The target is a type-4 uracil-DNA glycosylase from Bacillota.

Target sequence: MSKSEQLNILYNRYGKQFEGKEIVVGDGNPDSSLLLIGEAPGKDEVAQKRPFVGMAGKNLAQFLEILGFSREEIYITNAIKHRLSKINPDTGRVSNRPATKEEIEQNREYLIEEIAIIEPKYIVTLGNVPLRSVLGDYKASIGEFHGRLNKVVVLNKEYKLYPLYHPASIIYNAALKEIYIKDLQNLREIIVSTESKT

Starting nanobody, numbered sequentially along the chain: QVQLQESGGGLVQAGGSLRLSCAVSGSVFNIRVVDWYRQAPGKQRELVASLSREGLTLYADSVKGRFTITRDNAKNTVYLQMNSLKPEDTAVYYCHALMRRKGGRPIFEEYWGQGTQVTVSS

In silico complex, binder last:
């Protein structure tokens, strides 16, 4: 069974468990060495049925240019594959909200299986939510983990984890933006130094 | 195959300027990034500047505001303009190209120039 077929089966199970929600599954090259994990789809991602297409998509383009990849050469997914929204009781307006611990936990089994199907060489997480989900540690902080390789075990197999700040968190913070760019340059150096000789 | 040839290095007094050139020849179509690296005696090679295919530029903190990477597509040449040079900029400067190949190849293929010496006297 191909990785694409296995992922489709996984995503059908996800769709049944989260029926009625605004779902966006992973997308890209299932044979990629690099798996990029965000938090959850937003409004634009739901509308286009693809991860990372709104403002997050613009930040993804910069990520790809720094690393020297195209979008089609990596796999992109979210820790939570449905939109997290709330309704303002006074206006009726719908907006994004943070994930709860319970939502992260409910989604984690699907993320773990997704990783096990793809078998990437590098897992790159953007922000606290995917970091915590991959580690299974809800006290993990991006401030502690960012910008270096970590070893993580998923279903008895070891993977390399490289956490990055979420691009949305750096829009209005020049110091974090500088850290994010340095962390990406370092990631490129790691990937190139270990992969280009083989 | 891709070949990279640096030129423009030399001796310069602190506060001076140099422009390095990297002539790129061969199968240039699949180059994703062209970089300048440098290596000072006894130190590890470090990334100085990067220029993506789409024109995104990146710089090491130590050179921001002083160095500028540019490209002339008609000449297949990448430049590093180095202003306000400091003795700490003394190093061999290497041009580097990063390519992706289709098929069952590894993630990247790298090409390196032979290097050009830059010496900044105090």
């Amino acid at each position: 069974m191909s990785k694409s077929e296995q992922l489709n089966i996984l995503y059908n199970r996800y769709g049944k468990q989260f029926e009625g929600k605004e779902i966006v599954v992973g997308d890209g090259n299932p044979d990629s060495s690099l798996l990029l994990i965000g938090e959850a789809p937003g409004k634009d991602e739901v509308a286009q049925k693809r991860p990372f297409v709104g403002m997050a998509g613009k930040n993804l383009a910069q990520f790809l240019e720094i690393l020297g990849f195209s979008r089609e050469e990596i796999y992109i997914t979210n820790a939570i594959k449905h939109r997290l929204s709330k309704i303002n009781p006074d206006t009726g307006r719908v907006s994004n909200r943070p994930a709860t611990k319970e939502e992260i936990e409910q989604n984690r089994e699907y993320l773990i299986e997704e990783i096990a199907i793809i078998e990437p060489k590098y897992i790159v997480t953007l922000g606290n939510v995917p970091l915590r989900s991959v580690l299974g540690d809800y006290k993990a902080s991006i401030g502690e983990f960012h910008g270096r390789l970590n070893k993580v075990v998923v279903l008895n197999k070891e993977y390399k984890l490289y956490p990055l700040y979420h691009p949305a968190s750096i829009i209005y913070n020049a110091a974090l933006k500088e850290i994010y760019i340095k962390d990406l340059q370092n990631l490129r150096e790691i990937i190139v130094s270990t992969e280009s000789k083989t | 195959q891709v070949q990279l040839q640096e030129s423009g290095g030399g001796l310069v007094q602190a506060g001076g300027s140099l422009r390095l050139s990297c002539a790129v020849s061969g199968s240039v179509f699949n180059i994703r990034v062209v970089d300048w690296y440098r290596q000072a005696p006894g130190k590890q090679r470090e990334l100085v500047a990067s220029l993506s295919r789409e024109g995104l530029t990146l710089y090491a903190d130590s050179v921001k505001g002083r160095f500028t990477i540019t490209r002339d597509n008609a000449k297949n040449t990448v430049y590093l303009q180095m202003n306000s040079l400091k003795p700490e900029d003394t190093a061999v400067y290497y041009c580097h190209a990063l390519m992706r190949r289709k098929g069952g190849r590894p993630i990247f293929e790298e090409y390196w120039g032979q290097g050009t010496q830059v010496t900044v006297s105090s």

All structures and outcomes here are computational predictions, assessed at the binding interface rather than measured.

## Variant 1

Three mutations alter the binder's CDR3 loop: isoleucine 107 to tyrosine, phenylalanine 108 to tryptophan and glutamate 110 to leucine. Together they are expected to hurt greatly. Originally, Phe108 lies against the target's Gly68, Phe69, Ile191, Val192 and Ser196, and Glu110 hydrogen-bonds to that serine. The variant cannot be placed reliably, so crowding by the larger ring and loss of the bond are only possible causes.

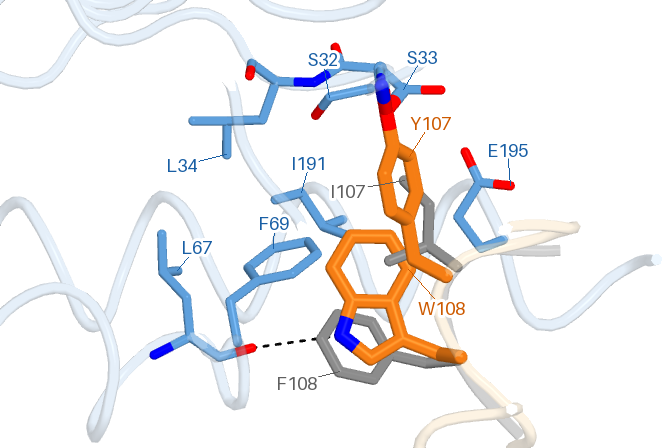
Phenylalanine 108 to tryptophan and isoleucine 107 to tyrosine near target Phe69, Ile191 and Glu195, with old side chains gray, new ones orange and target residues blue. Only one of the repeated predictions is pictured each time, with dashes for its possible hydrogen bonds; the description keeps to bonds found in a majority of the models.

## Variant 2

Pairing leucine 58 to proline with glutamate 110 to leucine is expected to hurt badly. Leu58 normally touches target Ile66 and Gln185. No dependable complex emerges, but proline may distort the CDR2 backbone, and leucine again cannot supply glutamate's side-chain hydrogen bond.

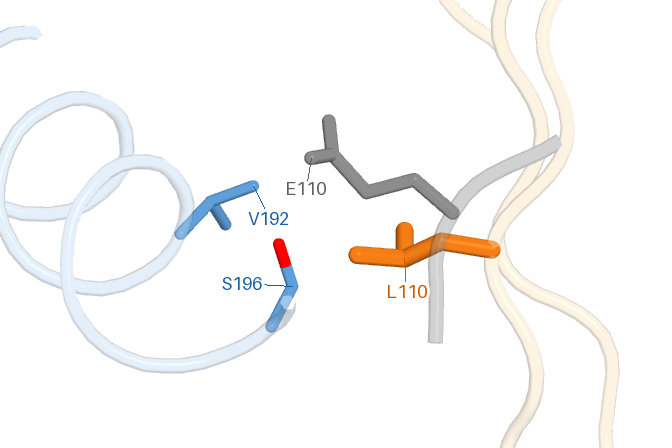
Glutamate 110 to leucine, overlaid on the earlier pose beside target Val192 and Ser196.

## Variant 3

This variant combines glutamate 54 to asparagine, leucine 58 to asparagine and proline 106 to threonine. The set is expected to hurt severely. Beforehand, Glu54 rests against target Glu65, and Pro106 only grazes target Glu195. The new arrangement is uncertain, though polar asparagine may be a poor substitute for leucine against target Ile66.

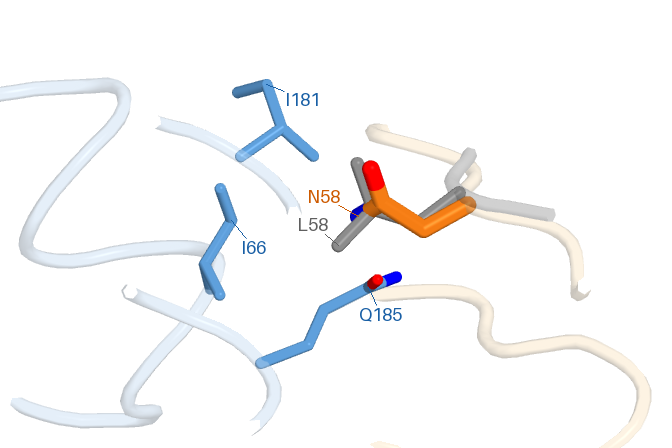
Leucine 58 to asparagine beside target Ile66, Ile181 and Gln185.

## Variant 4

Changing arginine 53 to tryptophan and glutamate 54 to lysine is expected to help greatly. Arg53 has no lasting partner, whereas Trp53 spreads across target Glu65, Gly68, Phe69 and Ser70. Lys54 keeps the contact with target Glu65 while replacing a like charge with an opposite one. Added packing, better charge matching or both could explain the gain. Both mutations are carried forward.

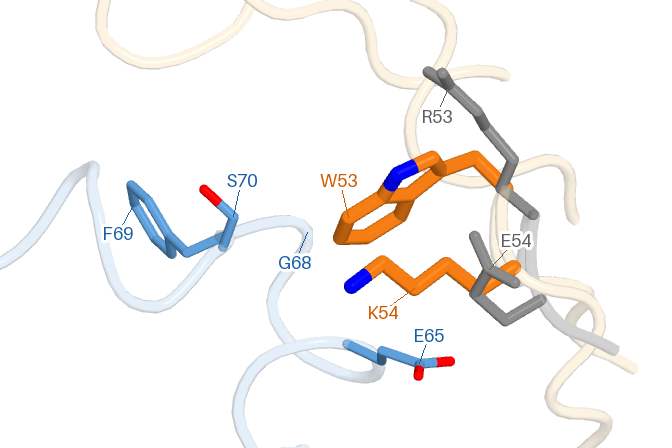
Arginine 53 to tryptophan and glutamate 54 to lysine beside target Glu65, Gly68, Phe69 and Ser70.

## Variant 5

Serine 52 to arginine, proline 106 to arginine and isoleucine 107 to glutamine are together expected to hurt sharply. In the best design so far, Ser52 hydrogen-bonds to target Glu65, Pro106 meets target Ser196 and Lys197, and Ile107 reaches target Phe69 and Ile191. Longer polar side chains may disrupt these contacts, although no trustworthy model shows how.

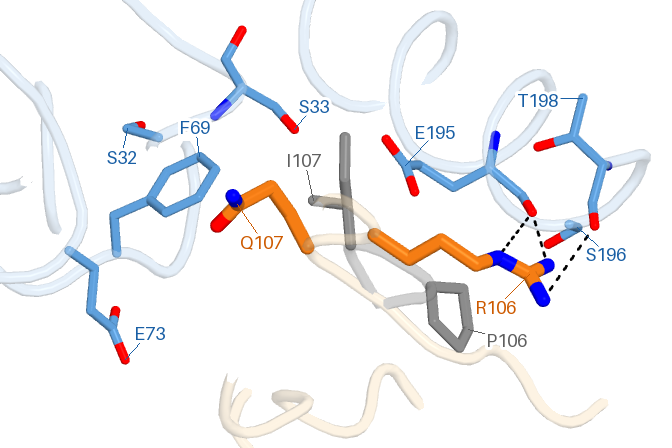
Isoleucine 107 to glutamine and proline 106 to arginine near target Phe69, Glu195 and Ser196.

## Variant 6

The mutations are arginine 32 to phenylalanine, leucine 56 to isoleucine and leucine 98 to aspartate. They are expected to hurt greatly, and leave the binder's placement unresolved. Phenylalanine cannot reproduce Arg32's salt bridge to target Glu73 or its hydrogen bond to the target's Gly68 backbone. Aspartate may also be costly where Leu98 meets target Val192, despite target Arg188 nearby.

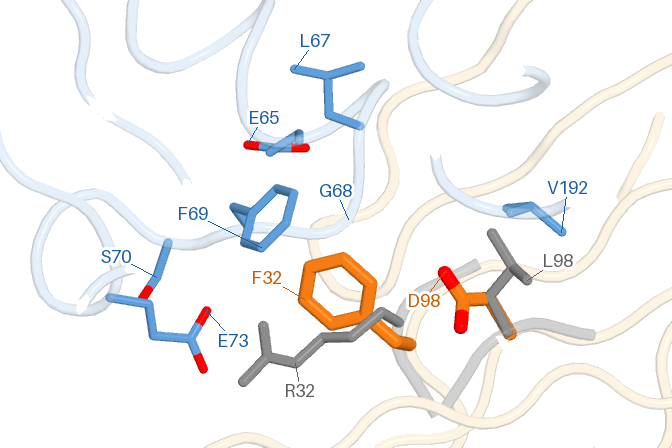
Arginine 32 to phenylalanine and leucine 98 to aspartate, overlaid on the earlier pose near target Gly68, Glu73 and Val192.

## Variant 7

Introducing aspartate 35 to tyrosine, lysine 54 to arginine and glutamate 109 to isoleucine is expected to hurt badly. With no reliable structure, suspicion falls on losing Asp35's salt bridge to target Arg188, since position 54 keeps its charge and Glu109 hardly reaches the target.

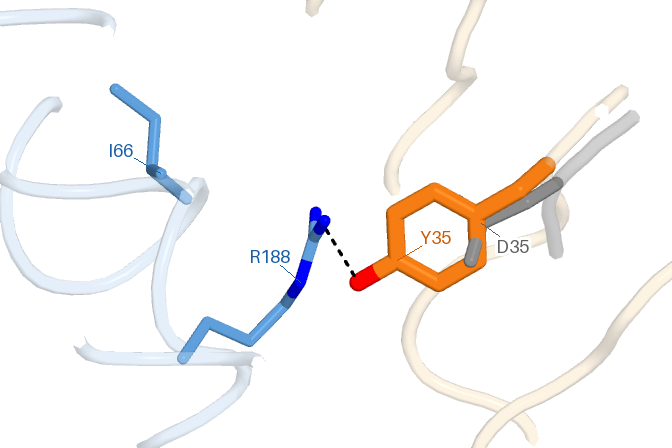
Aspartate 35 to tyrosine beside target Ile66 and Arg188.

## Variant 8

Arginine 100 to isoleucine, together with isoleucine 107 to tyrosine, is expected to help. Ile100 still lies against target Phe69 and Glu73, while the salt bridge to Glu73 passes to binder Lys102. Binder Arg105 gains a hydrogen bond to the target's Asp31 backbone. Tyr107 retains only packing against target Glu195, so the benefit may come from rearrangement of the loop. Both mutations are kept.

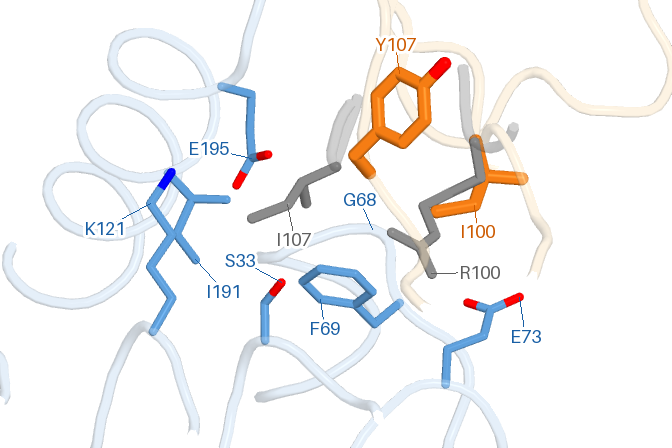
Isoleucine 107 to tyrosine and arginine 100 to isoleucine near target Phe69, Glu73 and Glu195.

## Variant 9

Here isoleucine 100 to histidine accompanies glycine 104 to glutamine, and the pair is expected to hurt. His100 gains a hydrogen bond to target Glu73, but binder Lys102 loses its salt bridge there. Binder positions 100 and 53 both lose touch with target Phe69, and Gln104 finds no consistent partner. The losses apparently outweigh the new bond and the backbone bonds gained by binder Phe108.

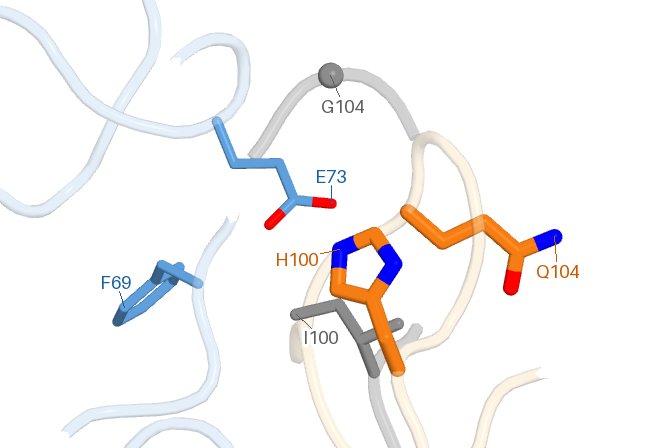
Isoleucine 100 to histidine and glycine 104 to glutamine with target Phe69 and Glu73.

## Variant 10

Combining serine 50 to aspartate, serine 52 to asparagine and tyrosine 107 to glutamine is expected to hurt severely. Ser50 only brushes target Arg188, and although aspartate might pair with it, no convincing complex is predicted. Disturbing Ser52's hydrogen bond to target Glu65 is one possible cause.

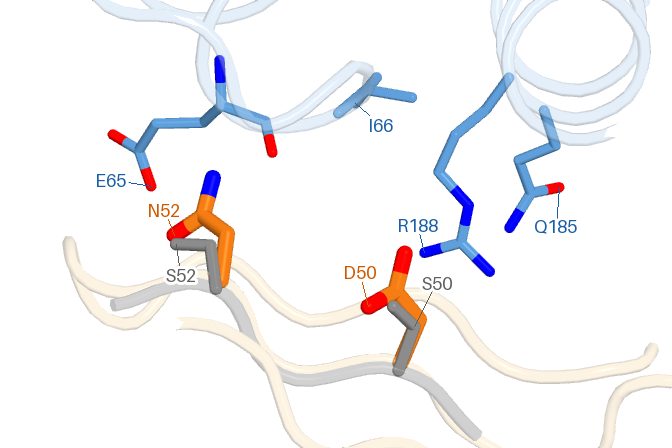
Serine 52 to asparagine and serine 50 to aspartate, overlaid on the earlier pose near target Glu65 and Arg188.

## Variant 11

Leucine 56 to isoleucine and glycine 104 to glutamate are jointly expected to hurt greatly. The contacts do not explain this: Ile56 still touches target Glu65 and Ile66 and adds Gln62, while Glu104's backbone bonds to target Asn29. However, position 56 loses its backbone hydrogen bond to target Glu65, and the new glutamate may be repelled by target Asp31.

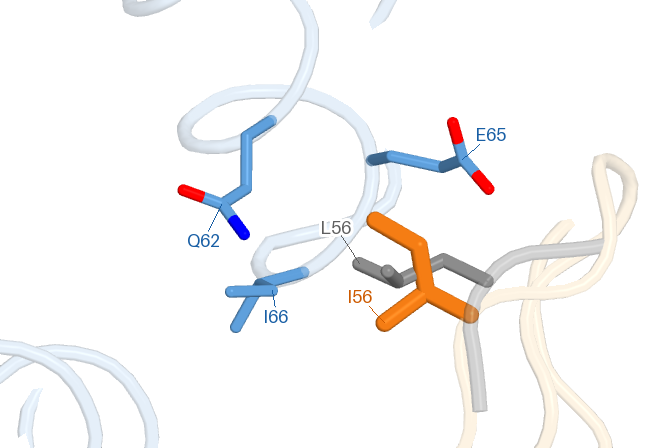
Leucine 56 to isoleucine beside target Gln62, Glu65 and Ile66.

## Variant 12

Mutating leucine 56 to valine and leucine 98 to histidine is expected to hurt badly. The resulting geometry is uncertain. Shorter valine may cover target Glu65 and Ile66 less well, and polar histidine may fit poorly where leucine meets target Arg188 and Val192.

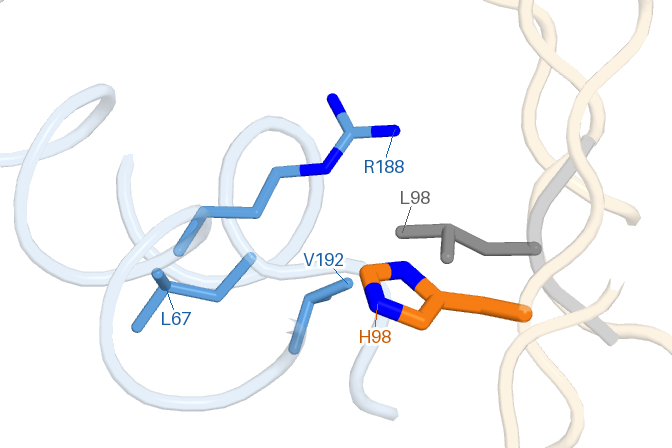
Leucine 98 to histidine beside target Leu67, Arg188 and Val192.

## Variant 13

This variant carries leucine 98 to valine, glycine 104 to arginine and phenylalanine 108 to leucine. The combination is expected to help. Where glycine makes only glancing contact, Arg104 forms a salt bridge with target Asp31 and a backbone hydrogen bond to target Asn29. Val98 preserves packing against target Arg188 and Val192, and Leu108 keeps target Gly68, Phe69 and Val192 while releasing Leu67. The new charge pair plausibly contributes, even as binder Lys102 loses its own. All three mutations join the best design so far.

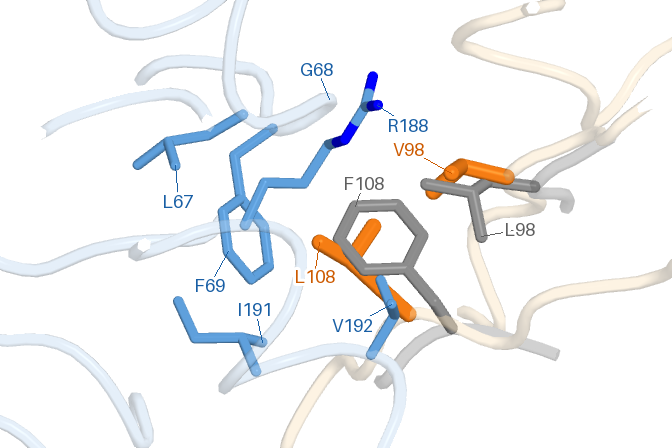
Phenylalanine 108 to leucine and leucine 98 to valine near target Phe69, Arg188 and Val192.

## Variant 14

Reverting isoleucine 100 to arginine while changing arginine 105 to glutamine is expected to hurt sharply. Arg100 recovers its salt bridge to target Glu73 but leaves target Phe69. Gln105 keeps the bond to the target's Asp31 backbone, yet loses the bond to target Glu119 and the packing against target Ser32 and Ser33. A less securely anchored CDR3 may be responsible.

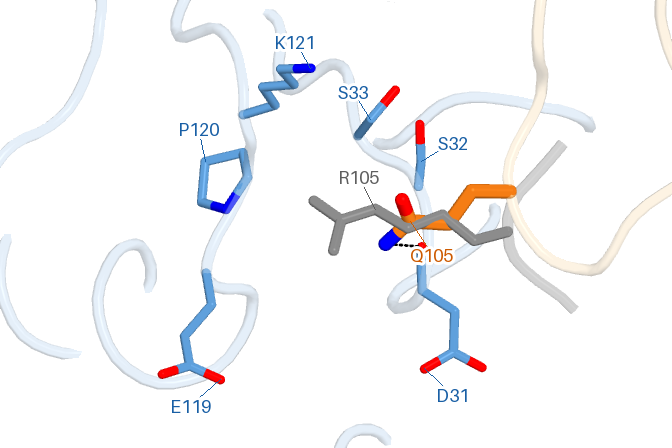
Arginine 105 to glutamine beside target Asp31, Ser32, Ser33 and Glu119.

## Variant 15

Together, arginine 32 to asparagine and tyrosine 107 to arginine are expected to hurt greatly. The binder has no well-defined position. Short, neutral asparagine cannot replace the salt bridge to target Glu73, and any attraction between Arg107 and target Glu195 seems not to compensate.

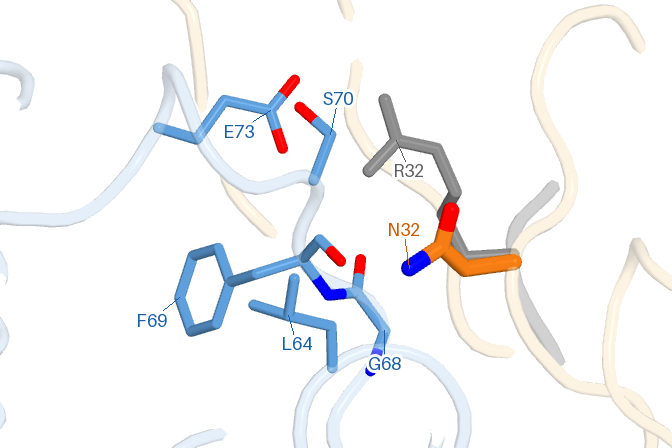
Arginine 32 to asparagine, overlaid on the earlier pose near target Gly68 and Glu73.

## Variant 16

Serine 52 to tryptophan comes with leucine 108 to tyrosine, a pairing expected to hurt severely. No reliable model results. Tryptophan may be too bulky for serine's place beside target Glu65, while tyrosine may bring an unsatisfied hydroxyl near target Phe69 and Val192.

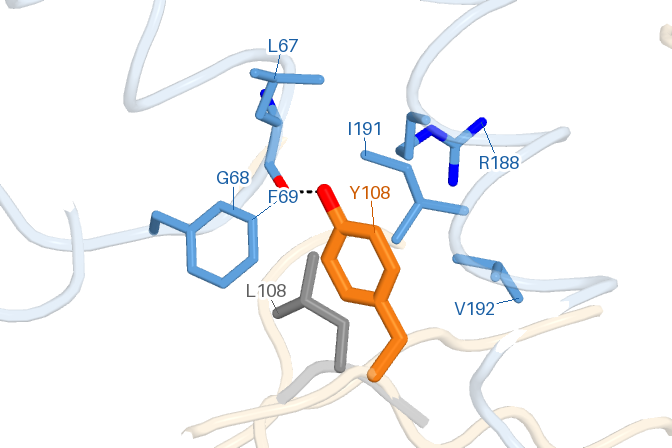
Leucine 108 to tyrosine beside target Gly68, Phe69 and Val192.

## Variant 17

Three aromatic rings enter through arginine 32 to tyrosine, leucine 56 to tyrosine and leucine 108 to phenylalanine. They are expected to hurt badly, and the complex is unresolved. Earlier designs accommodate Phe108, so likelier causes are losing Arg32's salt bridge to target Glu73 or crowding target Glu65 and Ile66 with Tyr56.

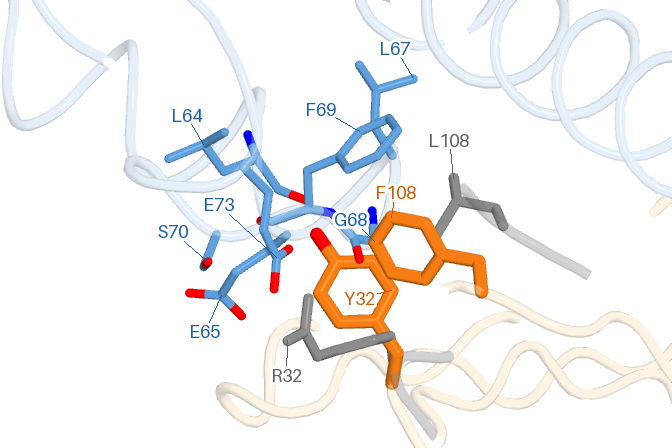
Leucine 108 to phenylalanine and arginine 32 to tyrosine, overlaid on the earlier pose near target Gly68, Phe69 and Glu73.

## Variant 18

Changing leucine 58 to isoleucine and tyrosine 107 to leucine is expected to make little difference. Position 58 still touches target Ile66 and Ile181, and position 107 still meets target Glu195, suggesting that the replacements pack comparably. Neither is kept.

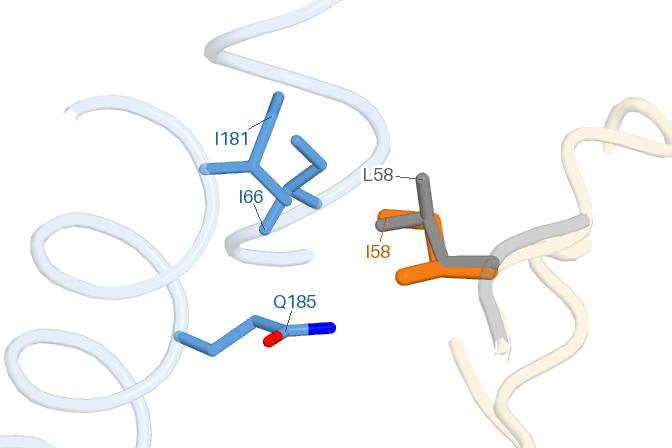
Leucine 58 to isoleucine beside target Ile66, Ile181 and Gln185.

## What the predictions favor

The best design overall is variant 13, which includes the mutations of variants 4 and 8. Its interface is confidently modelled, and it is predicted to be far better than the starting nanobody.

Final sequence: QVQLQESGGGLVQAGGSLRLSCAVSGSVFNIRVVDWYRQAPGKQRELVASLSWKGLTLYADSVKGRFTITRDNAKNTVYLQMNSLKPEDTAVYYCHAVMIRKGRRPYLEEYWGQGTQVTVSS

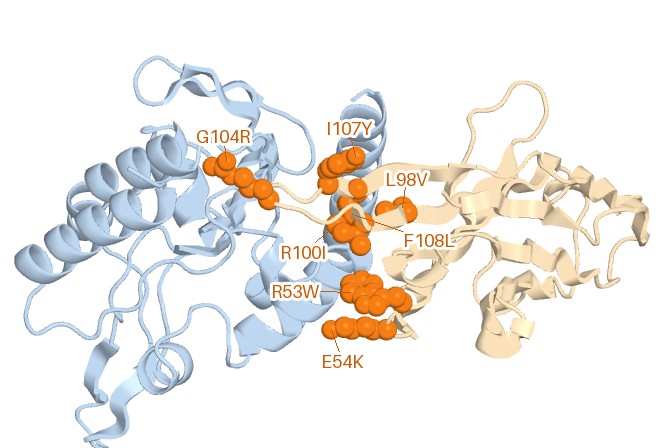
The final complex, with the target pale blue, the binder pale orange and side chains that differ from the start as orange spheres.

Because every variant combines mutations, preferences at single positions remain inferences. The predictions favor positive binder residues facing the target's acids: Arg32 at Glu73, Lys54 at Glu65 and Arg104 at Asp31, with binder Arg105 bonding to nearby target backbone. They also favor keeping binder Asp35 opposite target Arg188 and the small Ser52 bonded to target Glu65. The binder's framework adds Tyr37 against target Glu189 and Asp61 against target Lys182, both untested.

For packing, the favored binder places tryptophan at 53 over target Glu65 and Gly68, and leucine at 56 and leucine or isoleucine at 58 against target Ile66. Moderately sized nonpolar side chains at 98, 100 and 108 cover the target surface around Phe69 and Val192, while 107 accepts isoleucine, tyrosine or leucine.

The predictions disfavor combinations that remove Arg32, Asp35, Arg105 or Glu110 from the binder, enlarge its Ser52 or replace its Leu56. They also argue against polar side chains at 58 or 98, proline at 58, glutamate at 104, and anything larger than phenylalanine at 108.